# A nanobody against a cyanobacterial EthD family reductase

The target, an EthD family reductase from unclassified Cyanobacteriota: MTVSFFAIYKVPADKAVFDAHYFGTHRQLAQAIPGLLDYRINRVVASQMGESDLHMIVELVFESHSALKAAMASPQAKVAAQDVLKFGGEVVRFYVTEPASGPVI

The starting nanobody: QVQLVESGGGLVQAGGSLRLSCAASGRTSSIGAMGWFRQAPGKEREFVAAIILYLDTTYYADSVKGRFTISRDNAKNTVYLQMNSLKPEDTAVYYCAANTERSGGFGPESFQYWGQGTQVTVSS

The site spanned helices and strands of the target. From the binder's CDR2, Tyr54 hydrogen-bonded to target His65, and Leu55 lay against target Phe5, Leu68 and Met72. CDR3 ran along the target strand from Val92 to Tyr95, with binder Phe106 reaching toward target Leu85. Numbering is sequential along each chain, without an antibody scheme.

All structures and effects on binding here were computed, and none was measured. Each design was compared with the template, the best design up to that point.

## The helical face and the CDR3 tip

L55E+R102G+G107L in the binder was expected to lower affinity sharply. Leu55 had occupied a hydrophobic patch, while binder Arg102 and Gly107 had only grazed the target. The design gave no reliable pose, so the loss could not be traced to one edit.

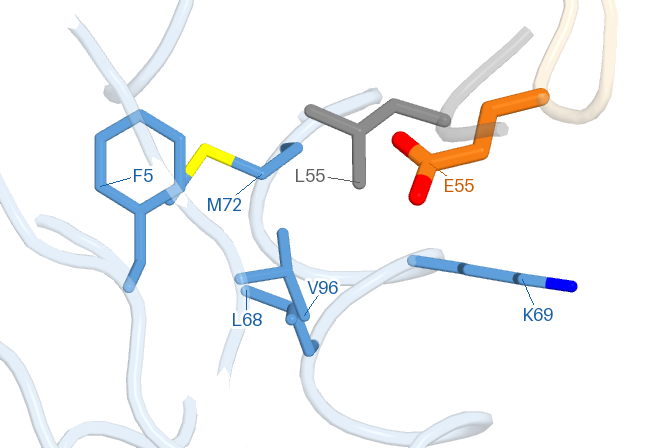
L55E laid onto the earlier pose near target Phe5, Leu68 and Met72, with the old side chain gray, the new one orange and target residues blue. Dashes in these pictures mark polar contacts in a single prediction; the discussion ignores those that don't recur across predictions.

With L55I+F106S, the complex was predicted to form less readily. Again the binder could not be placed with confidence. Phe106 had covered target Leu85, Gly89, Val92 and Phe94, a largely nonpolar surface that serine was probably too small to fill, though the branching of Ile55 may also have mattered.

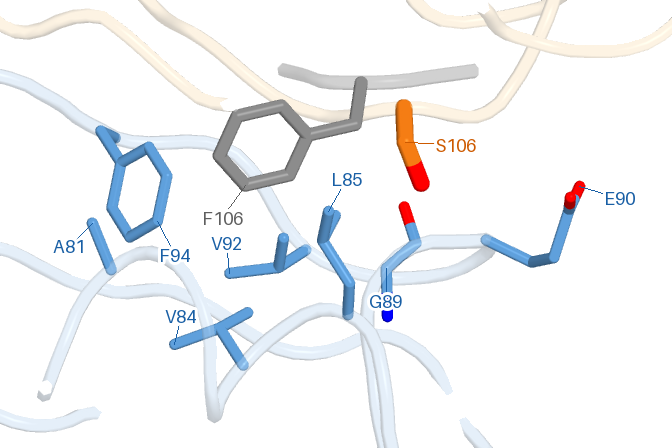
F106S beside target Leu85, Gly89, Val92 and Phe94.

Against the template, Y54E+T57L+G105I greatly lowered predicted affinity. Glutamate removed the ring that had lain on target Lys69 and Val96, along with the hydroxyl available to His65. Binder Thr57 had touched target Met72, and Gly105 had skimmed the strand. Without a trustworthy pose, their shares stayed unclear.

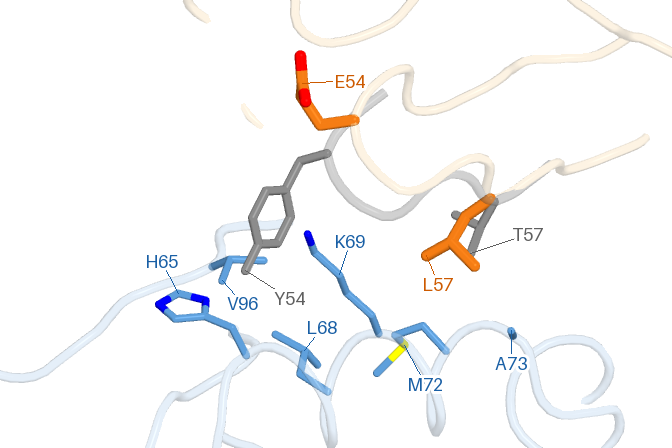
Y54E+T57L laid onto the earlier pose near target His65, Lys69, Met72 and Val96.

R102G+G105L+F106I made the binder bind better in the model, and became the template. Leu105 packed against target Leu85 and Val92, where glycine had offered almost nothing. Ile106 kept Leu85 and Gly89, traded Val92 and Phe94 for Glu90, and made a backbone hydrogen bond to Gly89. Binder Gly102 stayed peripheral. The pose shifted, bringing binder Ile52 onto target Phe94. Two aliphatic side chains may have fitted this surface better than one ring.

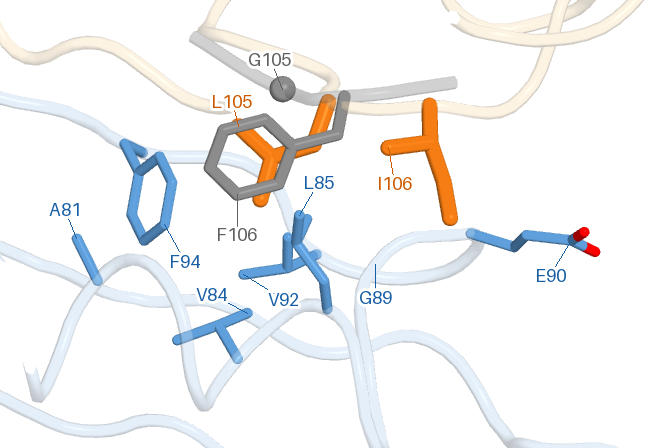
F106I+G105L among target Leu85, Gly89, Glu90, Val92 and Phe94.

With I52F+G107L, the binder was expected to bind more tightly, and both edits were carried forward. Phe52 took over the contact with target Phe94, now ring against ring. Leu107 reached target Glu90, whereas glycine had merely brushed Gly89. Either could have helped by burying more surface.

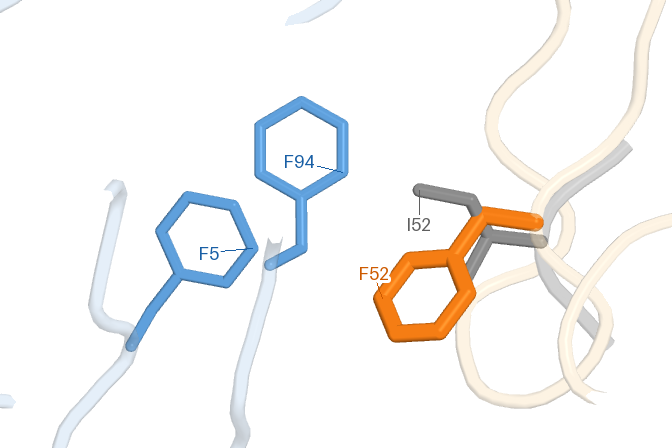
I52F near target Phe5 and Phe94.

## The strand around Arg93

Following Y54H+S103W+G104H, the modelled complex was far less stable. Binder Ser103 had hydrogen-bonded to target Arg93, and Gly104 had paired its backbone with Val92. No dependable pose emerged. Large rings may have crowded this close approach, and histidine also shortened the reach from position 54 to target His65.

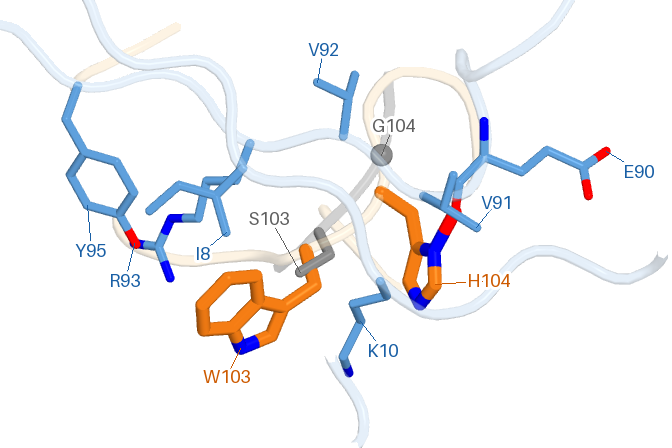
S103W+G104H beside target Val92, Arg93 and Tyr95.

L55V+T58N+S103R was expected to weaken binding greatly, and left the pose uncertain. Valine offered less reach into the patch that Leu55 had filled, and arginine put a positive charge where serine had met target Arg93. Both were plausible costs. Binder Thr58 had hardly met target Gln82.

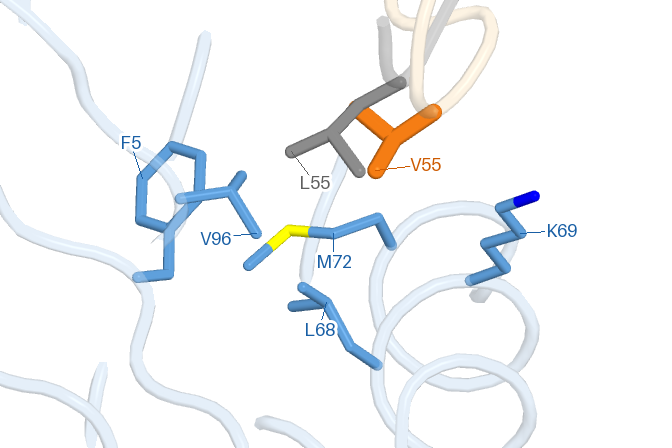
L55V near target Phe5, Leu68, Met72 and Val96.

With N99Q+S110D+F111Y, the complex was predicted to form more readily, making this the new template. Binder Ser110 had by then no steady contact, but Asp110 formed a salt bridge with target Arg93. Positions 99 and 111 stayed off the target before and after. Binder Ser103 gained backbone pairing with target Phe94 as Gly104 lost its pairing with Val92. The charge pair was the most visible explanation, though it was not tested alone.

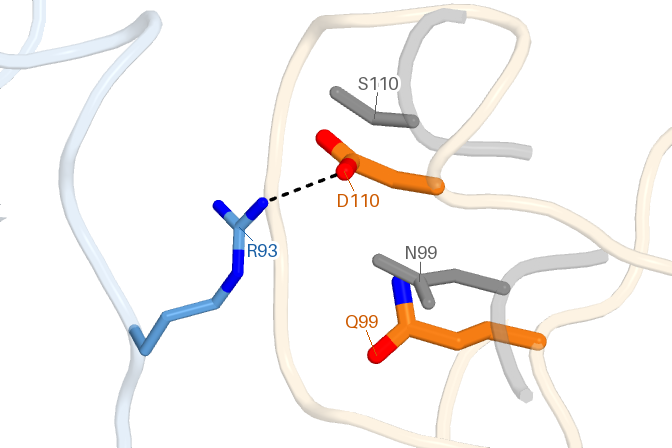
S110D+N99Q, shown with target Arg93.

Relative to that template, S103G+G104Y+L107Y lowered predicted affinity steeply. Tyr104 spread over target Lys10 and Glu90 through Arg93, and Tyr107 kept the Glu90 contact. But Gly103 lost serine's hydrogen bonds to target Phe94, and binder Leu105 moved off Leu85 and Val92. The added aromatic surface apparently could not make up for a displaced loop.

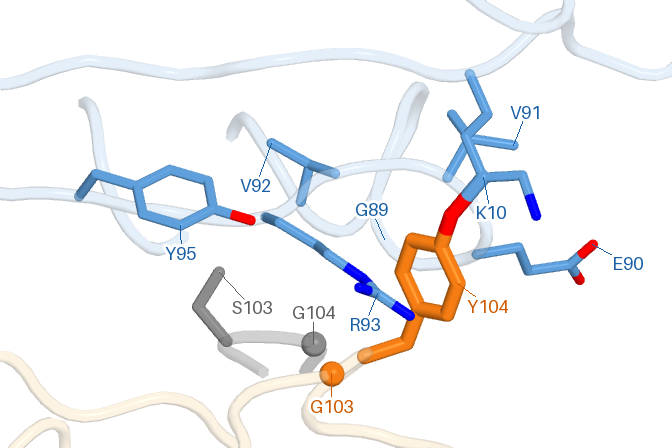
G104Y+S103G beside target Lys10, Glu90, Val92 and Arg93.

S29F+D110N made the binder bind far worse in the prediction. Position 29, in CDR1, made no steady contact in either form. Asn110, similar in shape to aspartate but neutral, lost the salt bridge to target Arg93, and binder Ser103 lost its hydrogen bonds to Phe94. This suggested that the charge mattered, although an indirect effect of Phe29 remained possible.

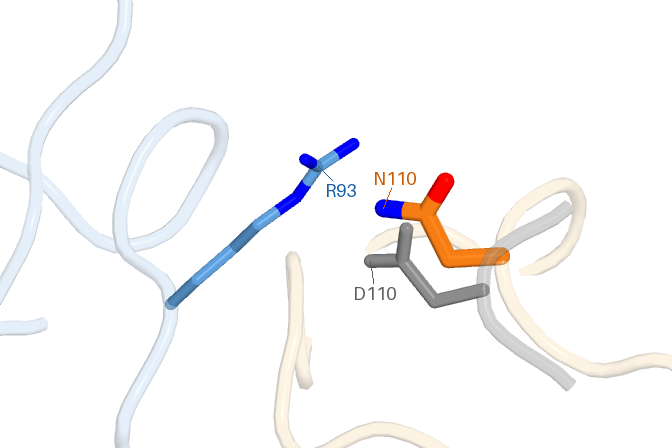
D110N, shown with target Arg93.

## The CDR2 patch and the surface around Leu85

With L55F+I106S+D110Q, the binder was expected to bind less tightly. Phe55 added target Met72 to leucine's contacts, but neighbouring Tyr54 lost its hold on target His65 and Lys69. Ser106 hydrogen-bonded to the backbone of target Gly89 and Glu90, and Gln110 swapped the Arg93 salt bridge for a bond to the Glu90 backbone. These polar contacts seemed a poor trade for the lost packing and charge.

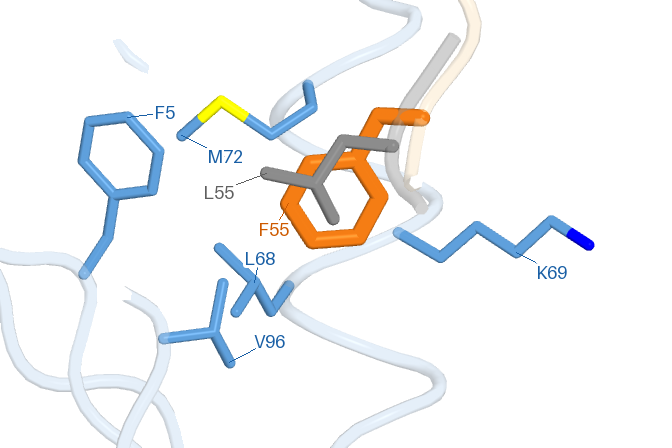
L55F among target Phe5, Leu68, Lys69, Met72 and Val96.

Following L55Y+Y59W, the computed complex was less stable. Tyr55 gained target Met72 and a hydrogen bond to His65, but left Phe5. Trp59 kept target Ala81 and Phe94, adding Leu85 and a bond to the Ala81 backbone. Binder Tyr54 and Thr57 slipped off target Lys69 and Met72, respectively. With gains beside losses, the contacts did not clearly explain the result.

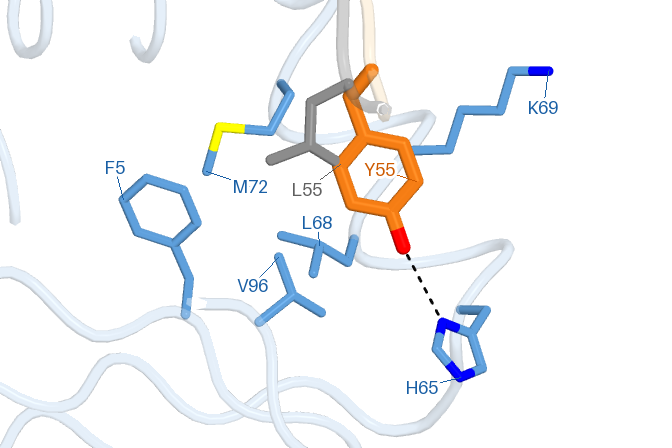
L55Y near target Phe5, His65, Leu68 and Met72.

G102R+L105G, which restored two starting residues, was expected to lower affinity sharply. Arg102 only grazed target Tyr95, while Gly105 gave up leucine's packing on Leu85 and Val92. Binder Glu109 picked up a salt bridge to target Arg93, but Phe52 lost Phe94. The missing leucine was the likeliest cause.

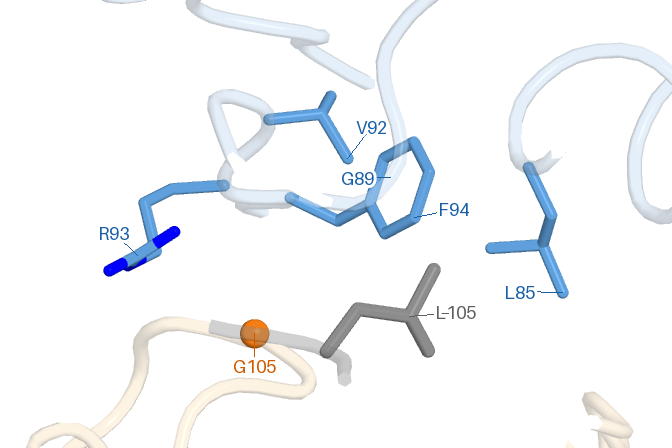
L105G beside target Leu85, Val92 and Arg93.

With E101L+L105G+I106F, the complex was predicted to form less readily. Binder position 101 stayed clear of the target, and Gly105 again vacated the hydrophobic surface. Phe106 returned to target Leu85, Val92 and Phe94, perhaps partly covering the gap, but this did not match the template with Leu105 and Ile106.

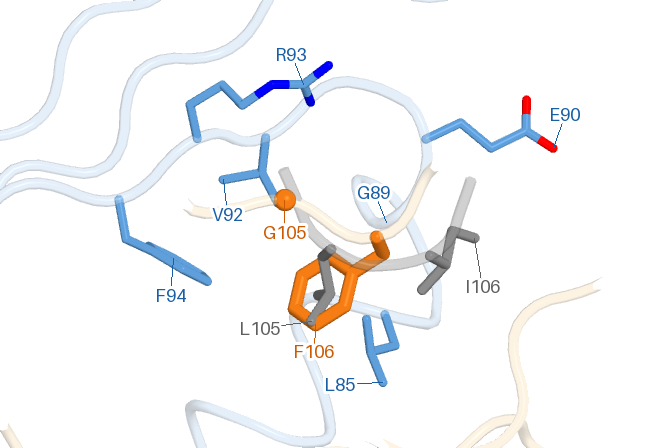
I106F+L105G among target Leu85, Gly89, Val92 and Phe94.

## The CDR3 flank and the hydrophobic contacts

Against the template, E101K+S103Q raised predicted affinity, and both edits were kept. Lys101, like the glutamate before it, had no steady target contact. Gln103 exchanged serine's packing along the strand and its bonds to target Phe94 for a backbone hydrogen bond to Arg93. Binder Tyr59 regained target Leu85, while Phe52 left Phe94. The contacts offered no clear reason for the gain.

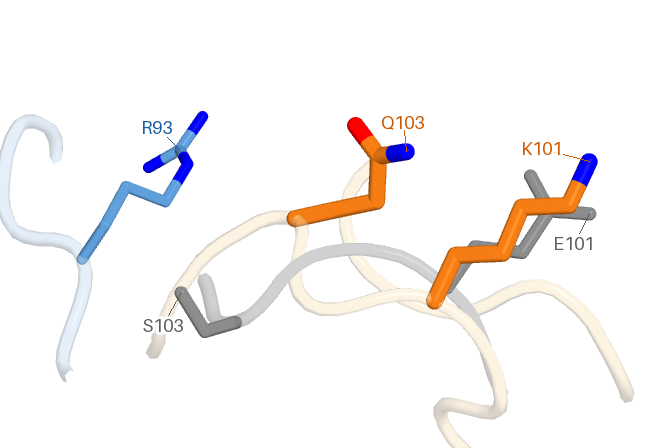
S103Q+E101K near target Arg93, with the old binder laid onto the new pose.

L55E+T100L left predicted binding about the same, and the template was retained. Glu55 kept only target Met72, losing Phe5, Leu68 and Val96, and binder position 100 remained off the target. Binder Phe52 regained target Phe94, and Tyr54 packed on His65 and Lys69, possibly compensating. In this background, at least, Leu55 appeared replaceable.

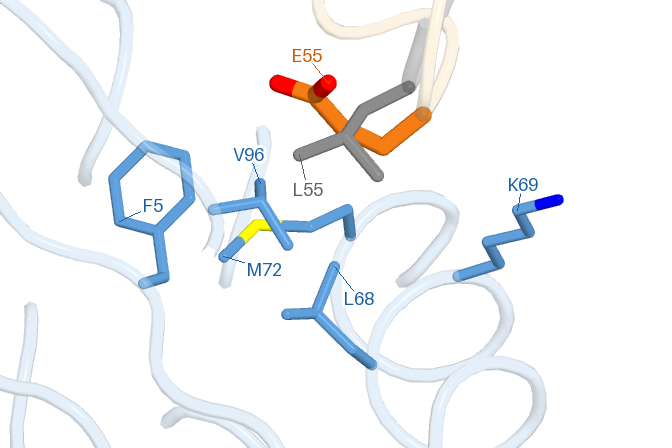
L55E near target Phe5, Leu68, Met72 and Val96.

With L105V+I106A, the binder was expected to bind far less tightly. Val105 still touched target Leu85 but no longer reached Val92. Ala106 lost isoleucine's packing on Gly89 and Glu90, and binder Gln103 lost its bond to Arg93. Both residues remained nonpolar, so size seemed to matter as well as hydrophobicity.

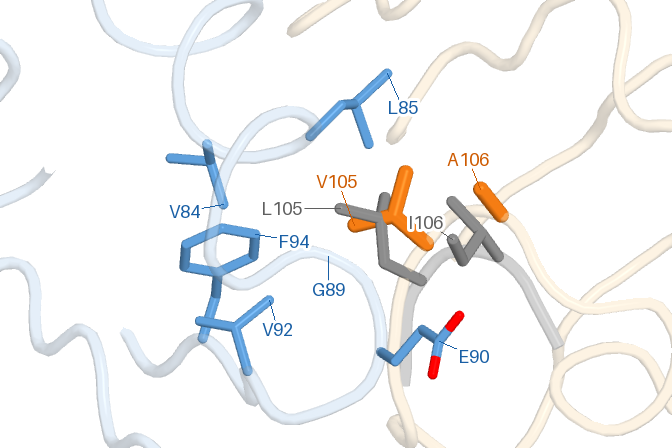
L105V+I106A beside target Leu85, Gly89, Glu90 and Val92.

## The whole interface

The best design overall carried I52F+N99Q+E101K+R102G+S103Q+G105L+F106I+G107L+S110D+F111Y. It was predicted to bind far better than the start, with a confidently modelled interface.

Its sequence: QVQLVESGGGLVQAGGSLRLSCAASGRTSSIGAMGWFRQAPGKEREFVAAIFLYLDTTYYADSVKGRFTISRDNAKNTVYLQMNSLKPEDTAVYYCAAQTKGQGLILPEDYQYWGQGTQVTVSS

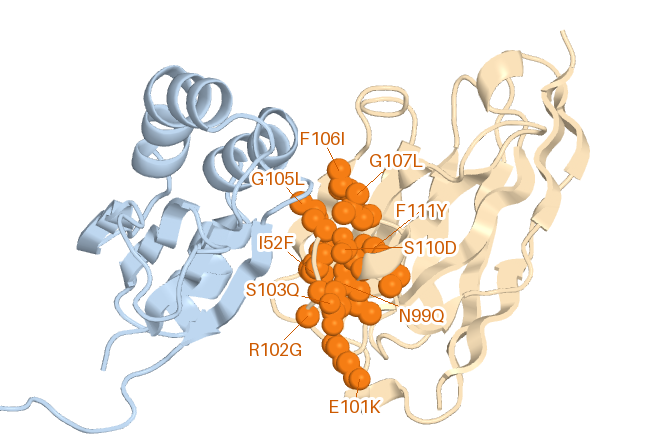
The final complex, with the target pale blue, the binder pale orange and side chains that differ from the start as orange spheres.

The predictions favored a substantial aliphatic CDR3 tip: binder Leu105 on target Leu85 and Val92, Ile106 on Gly89 and Glu90, and Leu107 on Glu90. Along the strand they favored Gln103, whose backbone met target Arg93, followed by Gly104. Aspartate at binder position 110 fared better than the neutral amides, although its salt bridge to Arg93 was not a steady feature of the final model.

On the helical side, they favored keeping binder Tyr54 for target His65 and Val96, and Tyr59 for Ala81, Leu85 and Phe94. Leu55 suited the patch around target Phe5, Leu68 and Met72, though one design tolerated glutamate there. Binder Tyr60 and Lys65 added framework contacts with target Gln82.

The modelled losses argued against shrinking binder positions 105 and 106, putting rings at 104 or 55, and neutralizing 110. Because every design combined edits, these preferences were inferred from combinations rather than established residue by residue.